# Reading substitutions in a minibinder against an STIV orfB116 family protein

The starting design is a 94-residue minibinder that lays its first strand alongside a strand of its target, an STIV orfB116 family protein from Metallosphaera sp. All structures and binding effects here are computed predictions, not experimental findings.

Target sequence: MTTYVSNSFSLGMIPSGGLLSVVPITKDDFCSAITDGKSIIGHPATAQVLTTMCQKEVKVNRQAVTLQKGDIVVVAQVLTRLDEGKVLSAEEVKQLVEQGKLTFMKVTLL

Starting design: SESLADRAVRLLDELIDLPASSRRAREILREAGRALRKIRRQHAGHDIILAMVVGGKSYADAGLFDLLERASESGDEEIIEELKRRVARVMRGQ

The predicted pose of the binder on its target:
Amino acid sequence: MTTYVSNSFSLGMIPSGGLLSVVPITKDDFCSAITDGKSIIGHPATAQVLTTMCQKEVKVNRQAVTLQKGDIVVVAQVLTRLDEGKVLSAEEVKQLVEQGKLTFMKVTLL
Amino acid sequence: SESLADRAVRLLDELIDLPASSRRAREILREAGRALRKIRRQHAGHDIILAMVVGGKSYADAGLFDLLERASESGDEEIIEELKRRVARVMRGQ
Repeated sequence: MTTYVSNSFSLGMIPSGGLLSVVPITKDDFCSAITDGKSIIGHPATAQVLTTMCQKEVKVNRQAVTLQKGDIVVVAQVLTRLDEGKVLSAEEVKQLVEQGKLTFMKVTLL
Repeated sequence: SESLADRAVRLLDELIDLPASSRRAREILREAGRALRKIRRQHAGHDIILAMVVGGKSYADAGLFDLLERASESGDEEIIEELKRRVARVMRGQ
């Protein structure tokens, strides 16, 4: 079982098909999952926002992944445009979460 | 050994090719329904989504298991045929 940290979930990540279990999760649940998770986030601005939010490094590591059964993807969905080169403060990131512009879910391949 | 998820997917695939009136289709609805209910208990509060990659294209349907329960409870052949169409769309790219 591997946990991936991503800014998206793509159906191209599943090998041939199956059942997915999908649930919204909190910011704290997302941040807890990144400790042992493998980042597949390819967008530097997104990785920086999540690093600020969780006070844990989220690496930029764009990578194509094929999931195995039991694998988990924790997804941070950024529902607003992030300007390249801007580093948001912890308060600005908190506002994104409170405004629903940064939301989280967990996807499990069953 | 076959997981609950693999069993449910295999049964839904078999259902596509069966007449809605057949005894086997009704058995599948009961068996898949039992597997789904167990999965939903293990994943309380989660959405369970059938997803497939067919011919390089991706398909998903999140509402199939509610429809399966309706089909199983009613025995209504029109509901069973709708379930079959939606399963085939996902599992066979149709």

Target residues are always labelled as such, and all others are the binder's. On strand 1, D47, I49, A51 and V53 form backbone hydrogen bonds with target V22, L20, G18 and S16, respectively. A5 and V9 on helix 1, I48 and L50 on strand 1, and F65 on helix 3 gather around target L19. The loop residues H43 and H46 hydrogen-bond to target S21, D6 forms a salt bridge with target K69, and S58 on strand 2 rests against target L11.

Each mutant is made from and compared with the reference, the best design so far. Its substitutions carry forward only if it becomes the new reference.

## V9I, I48L and M52L

Assume V9I, I48L and M52L are introduced. Is binding predicted to drop?

Result: Yes, it is predicted to drop sharply. I9 shifts from target L19 to target G18, and both L48 and the unchanged L50 lose target L19, while L52 still meets target G17. Even conservative substitutions seem able to loosen the cluster around that leucine, though none is tested alone here.

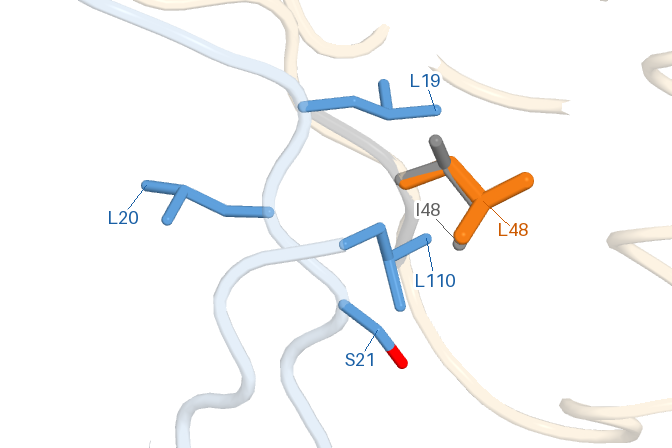
I48L beside target L19, L20, S21 and L110, with the old side chain gray, the new one orange and target residues blue. The close-ups each come from a single predicted structure, whose polar contacts are dashed; only those that persist from model to model count as bonds in the text.

## I48E and I49V

Would the I48E, I49V mutant hurt the binder's grip?

Result: Yes, predicted binding is far weaker. The mutant cannot be placed reliably on the target. In the reference, I48 lies against target L19 and S21, and I49 against target V22, so burying a charge while shortening its neighbour plausibly disrupts the strand pairing.

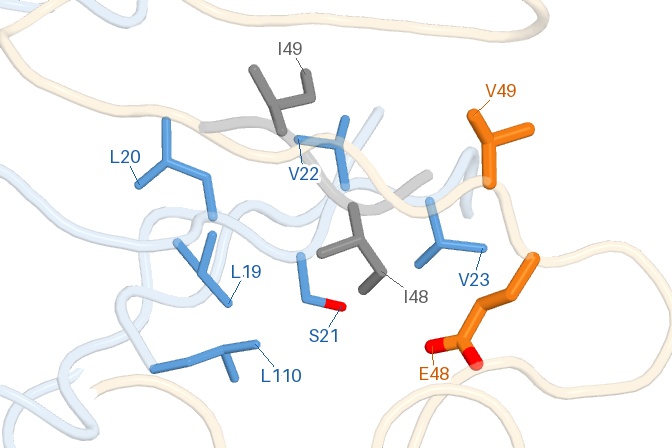
I48E and I49V laid onto the earlier design's pose, near target L19, S21 and V22.

## H46Y and F65A

H46Y with F65A: keep or toss, binding-wise?

Result: Toss; predicted binding worsens greatly. Y46 keeps target V23 and reaches target P24, but gives up the hydrogen bond to target S21. A65 and A5 both lose target L19. Either the polar loss or the hydrophobic one could be responsible.

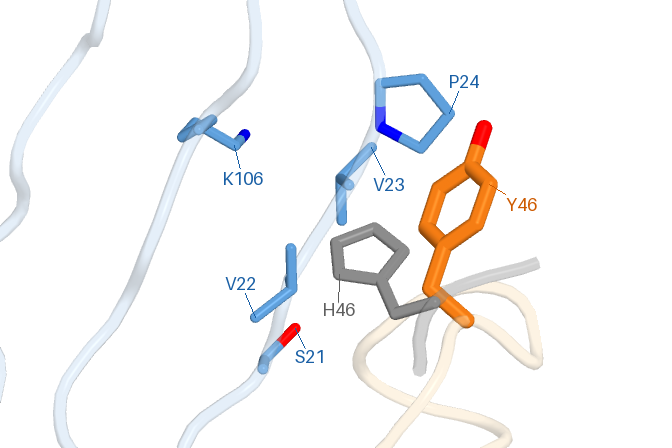
H46Y with target S21, V23 and P24.

## I48V

Assume I48V is introduced alone. Is binding predicted to drop?

Result: Yes, it is predicted to drop. Valine, one carbon smaller, still touches target L19 but no longer reaches target S21, and A5 loses target L19. Isoleucine's extra length appears to help fill this space.

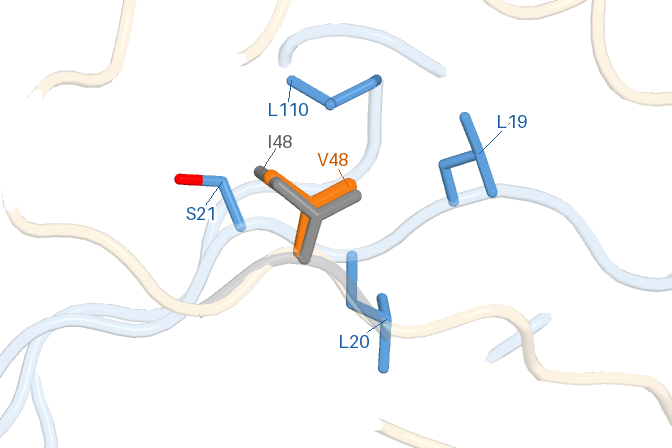
I48V beside target L19, S21 and L110.

## V53N

Would V53N hurt the binder's grip on the target?

Result: No, it is predicted to improve it, and this mutant becomes the reference. Valine leans on target I14, whereas asparagine hydrogen-bonds to the backbone of target L11 and I14 and preserves the main-chain bond to target S16. The available backbone groups here probably make an amide the better partner.

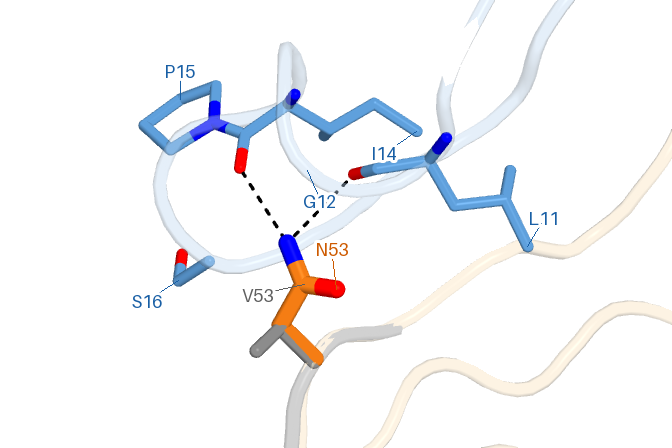
V53N with target L11, I14 and S16.

## D6R, D47H and A51L

D6R, D47H and A51L: keep or toss?

Result: Toss; modelled binding is much worse. L51 adds contact with target L11 and I14, and H47 holds its backbone bond. However, the salt bridge to target K69 disappears, I48 leaves target L19, and N53 loses its bond to target S16. Placing arginine near a lysine may contribute through charge repulsion.

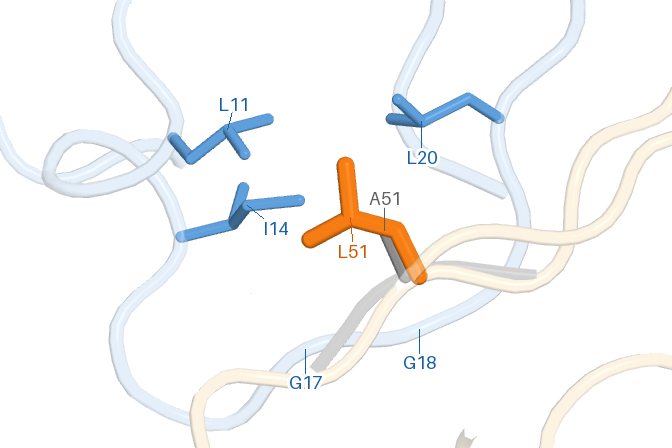
A51L among target L11, I14, G18 and L20.

## L50R, M52W and F65R

Assume L50R, M52W and F65R are introduced. Is binding predicted to fall?

Result: Yes, a steep fall is predicted, and no dependable bound arrangement emerges. Arginines replace hydrophobic partners of target L19, while tryptophan adds bulk where methionine meets target S16 and G17. Buried charge and crowding are both plausible causes.

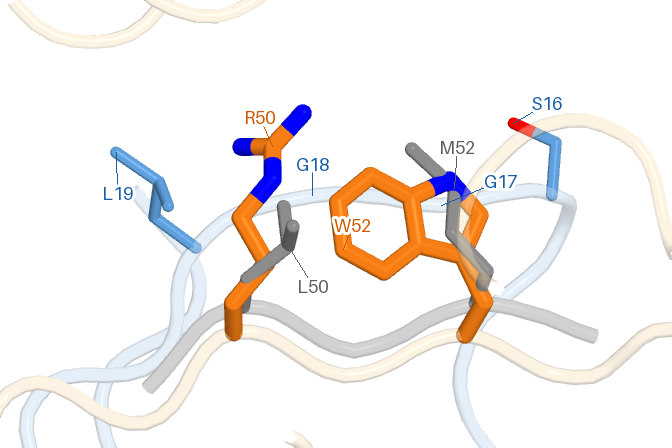
M52W and L50R with target S16, G17, G18 and L19.

## A5V, D47E and I48N

Would A5V, D47E and I48N together weaken the grip?

Result: Yes, the computed grip is far weaker, with the binder's position left uncertain. Asparagine puts a polar group where I48 covers target L19, and valine may crowd the spot where A5 meets target L19 and L110. D47 binds through its backbone, which makes D47E a less obvious suspect.

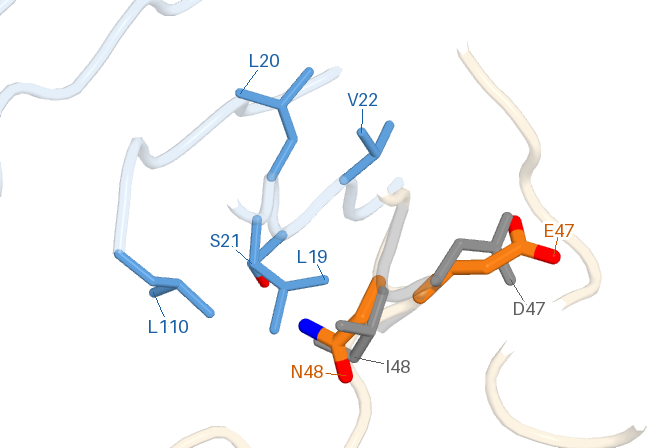
I48N and D47E near target L19, S21 and V22.

## A8R and S58F

A8R with S58F: keep or toss?

Result: Toss; predicted binding suffers badly. F58 extends from target L11 to target G12, but R8 makes no lasting contact where alanine grazes target L19. A5 and I48 also lose target L19, and H43 loses target L110. The gain at the edge apparently cannot offset these losses.

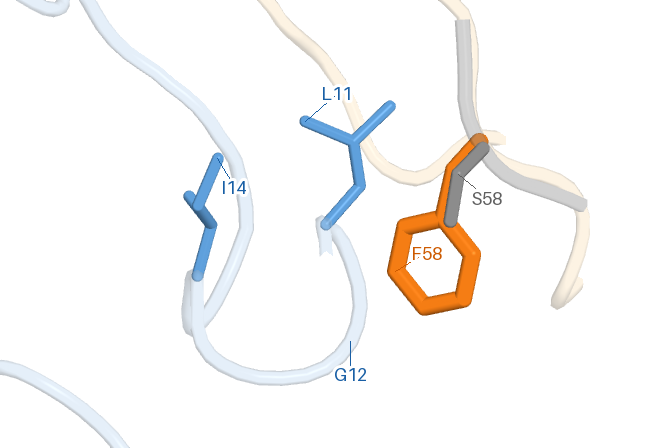
S58F beside target L11, G12 and I14.

## L50V

Assume L50V is introduced. Is binding predicted to drop?

Result: Yes, the predicted drop is large. Valine still contacts target L19, and the only contact lost is between I49 and target V22. Leucine's reach may matter, but the contacts do not explain an effect this big.

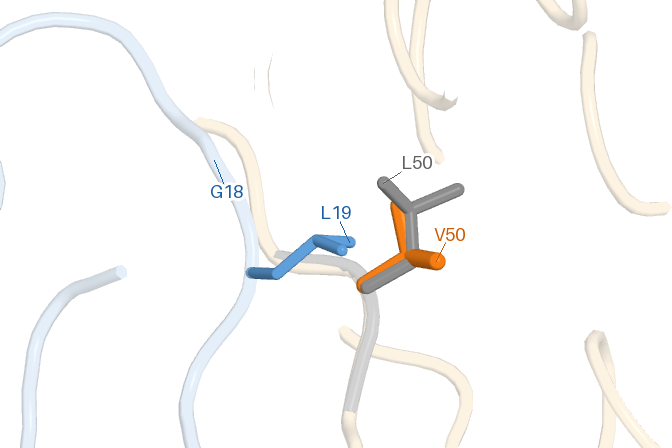
L50V with target G18 and L19.

## A8R, I39M and I49V

Would the A8R, I39M, I49V mutant hurt binding?

Result: Yes, binding is expected to weaken greatly. R8 only brushes target L19, as alanine does, and M39 on helix 2 loses faint contact with target L19 and L110. V49 keeps its backbone bond but falls short of target V22. H43 also loses its hydrogen bond to target S21, and A51 its contact with target L20, suggesting a general loosening.

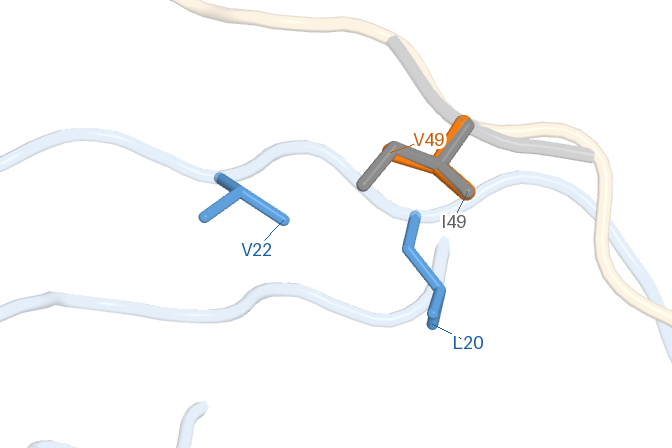
I49V beside target L20 and V22.

## L50K

L50K: keep or toss, binding-wise?

Result: Toss; predicted binding is far poorer, and the complex cannot be modelled with confidence. Lysine brings a charge to the place where leucine covers target L19. Together with L50V, this suggests that the position needs both leucine's shape and its nonpolar character.

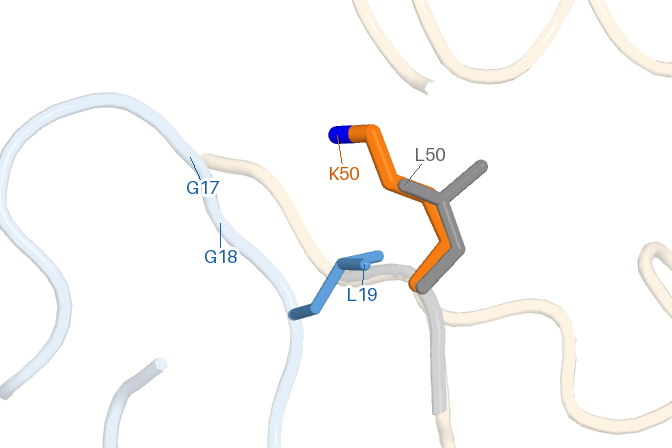
L50K with target G17, G18 and L19.

## A51K, N53H and Y59L

Assume A51K, N53H and Y59L are introduced. Is binding predicted to drop?

Result: Yes, it is predicted to drop heavily, leaving no trustworthy placement. Lysine may be unwelcome where A51 meets target L20, and histidine may not reproduce asparagine's bonds to target L11 and I14. Y59 only skims target L11, though it could support the binder's own fold.

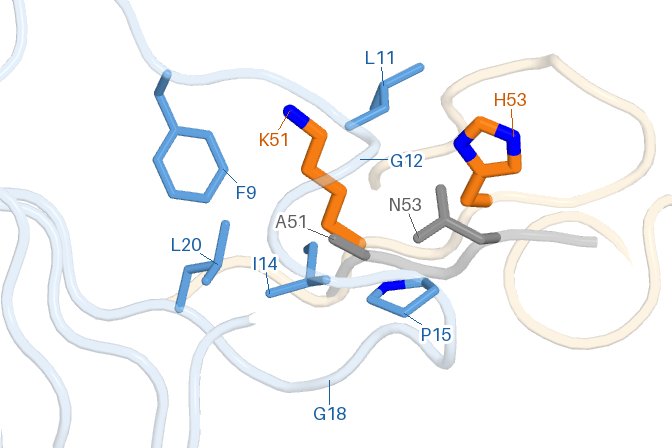
A51K and N53H near target L11, I14 and L20.

## I39V, D47R and A51Q

Would I39V, D47R and A51Q loosen the binder's hold?

Result: Yes, the modelled hold is much weaker. Q51 gains target I14, R47 retains its backbone bond, and V39 stays marginal near target L110. Meanwhile I48 loses target L19, and N53 its bond to target S16. The same losses accompany A51L, hinting that long side chains at 51 displace the strand, although both mutants also alter position 47.

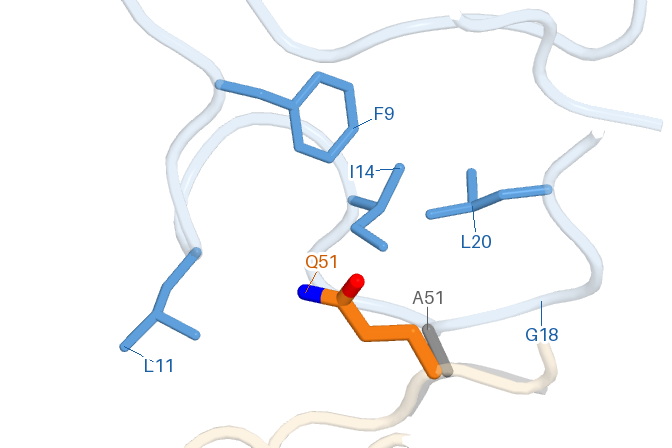
A51Q among target L11, I14, G18 and L20.

## D6N, H46Q and F65L

D6N, H46Q and F65L: keep or toss?

Result: Toss; computed binding is far worse. The salt bridge to target K69 becomes a hydrogen bond, Q46 and H43 lose their hydrogen bonds to target S21, and L65 and A5 lose target L19. Several modest chemical changes probably add up.

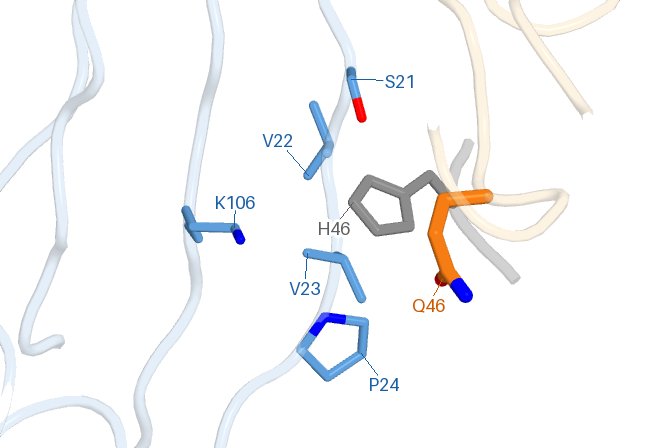
H46Q with target S21, V22 and V23.

## D47F, N53W and F65W

Assume D47F, N53W and F65W are introduced. Is binding predicted to decline?

Result: Yes, a decline is predicted. F47 adds side-chain contact with target V22, and W65 retains target L19. W53 rests on target L11 and G12 but gives up asparagine's side-chain hydrogen bonds, a loss the added packing may not repay.

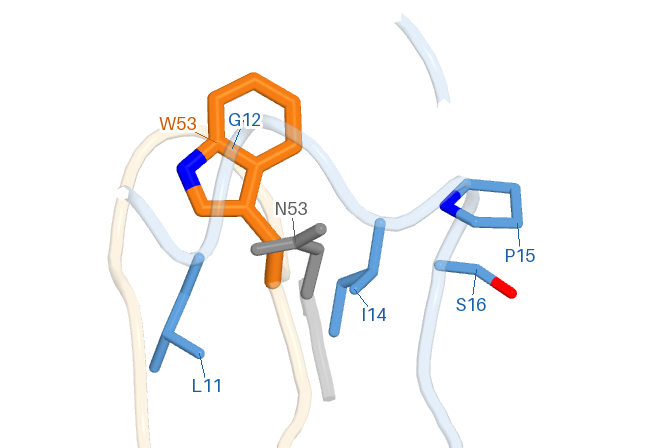
N53W beside target L11, G12, I14 and S16.

## A8I and A51V

Would the A8I, A51V mutant hurt the binder's grip?

Result: No, the predicted grip improves, and this mutant becomes the reference. I8 turns a glancing touch on target L19 into full contact, while V51 adds target L11 and I14 to its contact with target L20. N53 trades a hydrogen bond to the backbone of target L11 for one to target P15. Better hydrophobic filling seems to outweigh I48 leaving target L19 and M52 easing off target G17, but neither substitution can be credited alone.

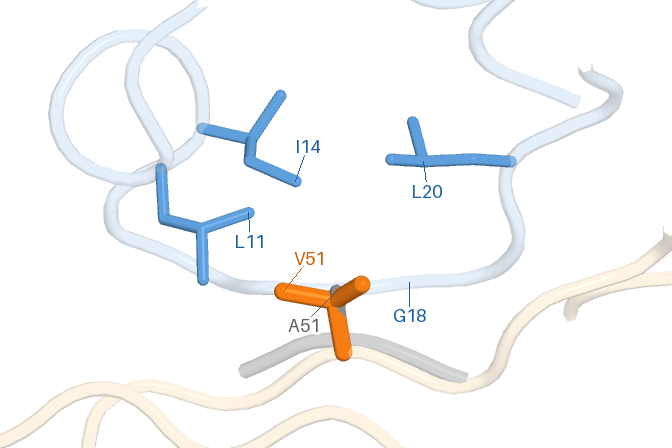
A51V among target L11, I14, G18 and L20.

## D6G, I49V and L50Y

D6G, I49V and L50Y: keep or toss?

Result: Toss; predicted binding deteriorates sharply, and how the mutant sits is unresolved. Glycine removes the charge that pairs with target K69, valine shortens the side chain facing target V22, and tyrosine may be too large beside target L19.

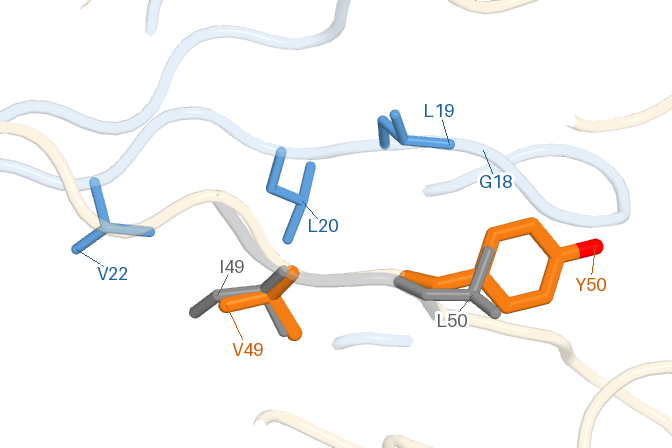
I49V and L50Y with target G18, L19, L20 and V22.

## D47Q, M52S and S58G

Assume D47Q, M52S and S58G are introduced. Is binding predicted to drop?

Result: No, it is predicted to rise, and this mutant becomes the reference. Q47 keeps the backbone bond to target V22, S52 remains peripheral, and G58 now only grazes target L11. I48 regains target L19 as V9 moves from it to target G17 and G18, while H43 loses target L110 and I49 loses target V22. Smaller side chains may let the binder settle differently, but the contacts offer no clear explanation.

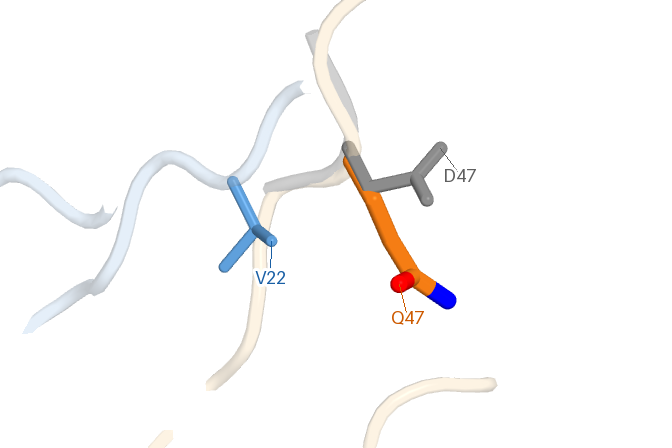
D47Q beside target V22.

## The design with A8I, D47Q, A51V, M52S, V53N and S58G

This last reference is the best design overall and is predicted to bind far better than the start, with a confidently modelled interface.

Final design: SESLADRIVRLLDELIDLPASSRRAREILREAGRALRKIRRQHAGHQIILVSNVGGKGYADAGLFDLLERASESGDEEIIEELKRRVARVMRGQ

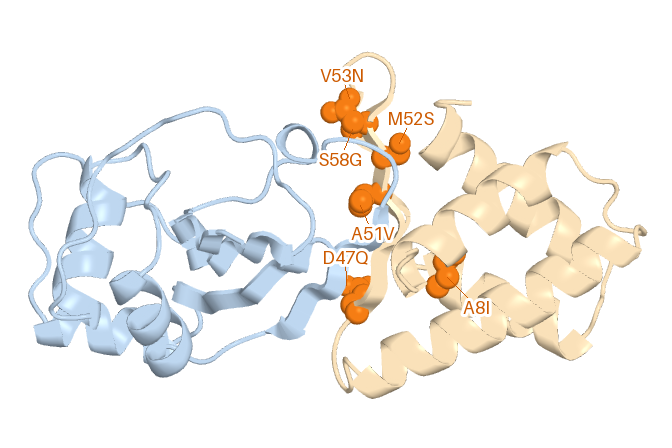
The whole final complex, with the target pale blue, the binder pale orange and side chains that differ from the start as orange spheres.

## What this target wants from a binder

The predictions favor a paired strand, with binder positions 47, 49 and 51 bonded to the backbone of target V22, L20 and G18. They also favor a hydrophobic enclosure for target L19, built from A5, I8, I48, L50 and F65. Single substitutions give the clearest support to isoleucine at 48 and leucine at 50, where even valine is predicted to cost binding.

Near target I14 and L20, the favored design has a compact valine at 51. Asparagine at 53 helps on its own and still bonds to the backbone of target I14 in the final model. Every improved design also keeps histidines at 43 and 46 for target S21, and aspartate at 6 for target K69. Glutamine at 47, serine at 52 and glycine at 58 are supported only as a group.

The predictions argue against charged or polar residues around target L19. With less certainty, because the substitutions come in combinations, they also disfavor shortening I49 or F65, placing long side chains at 51 or aromatic ones at 53, and giving up the polar contacts with target S21 and K69.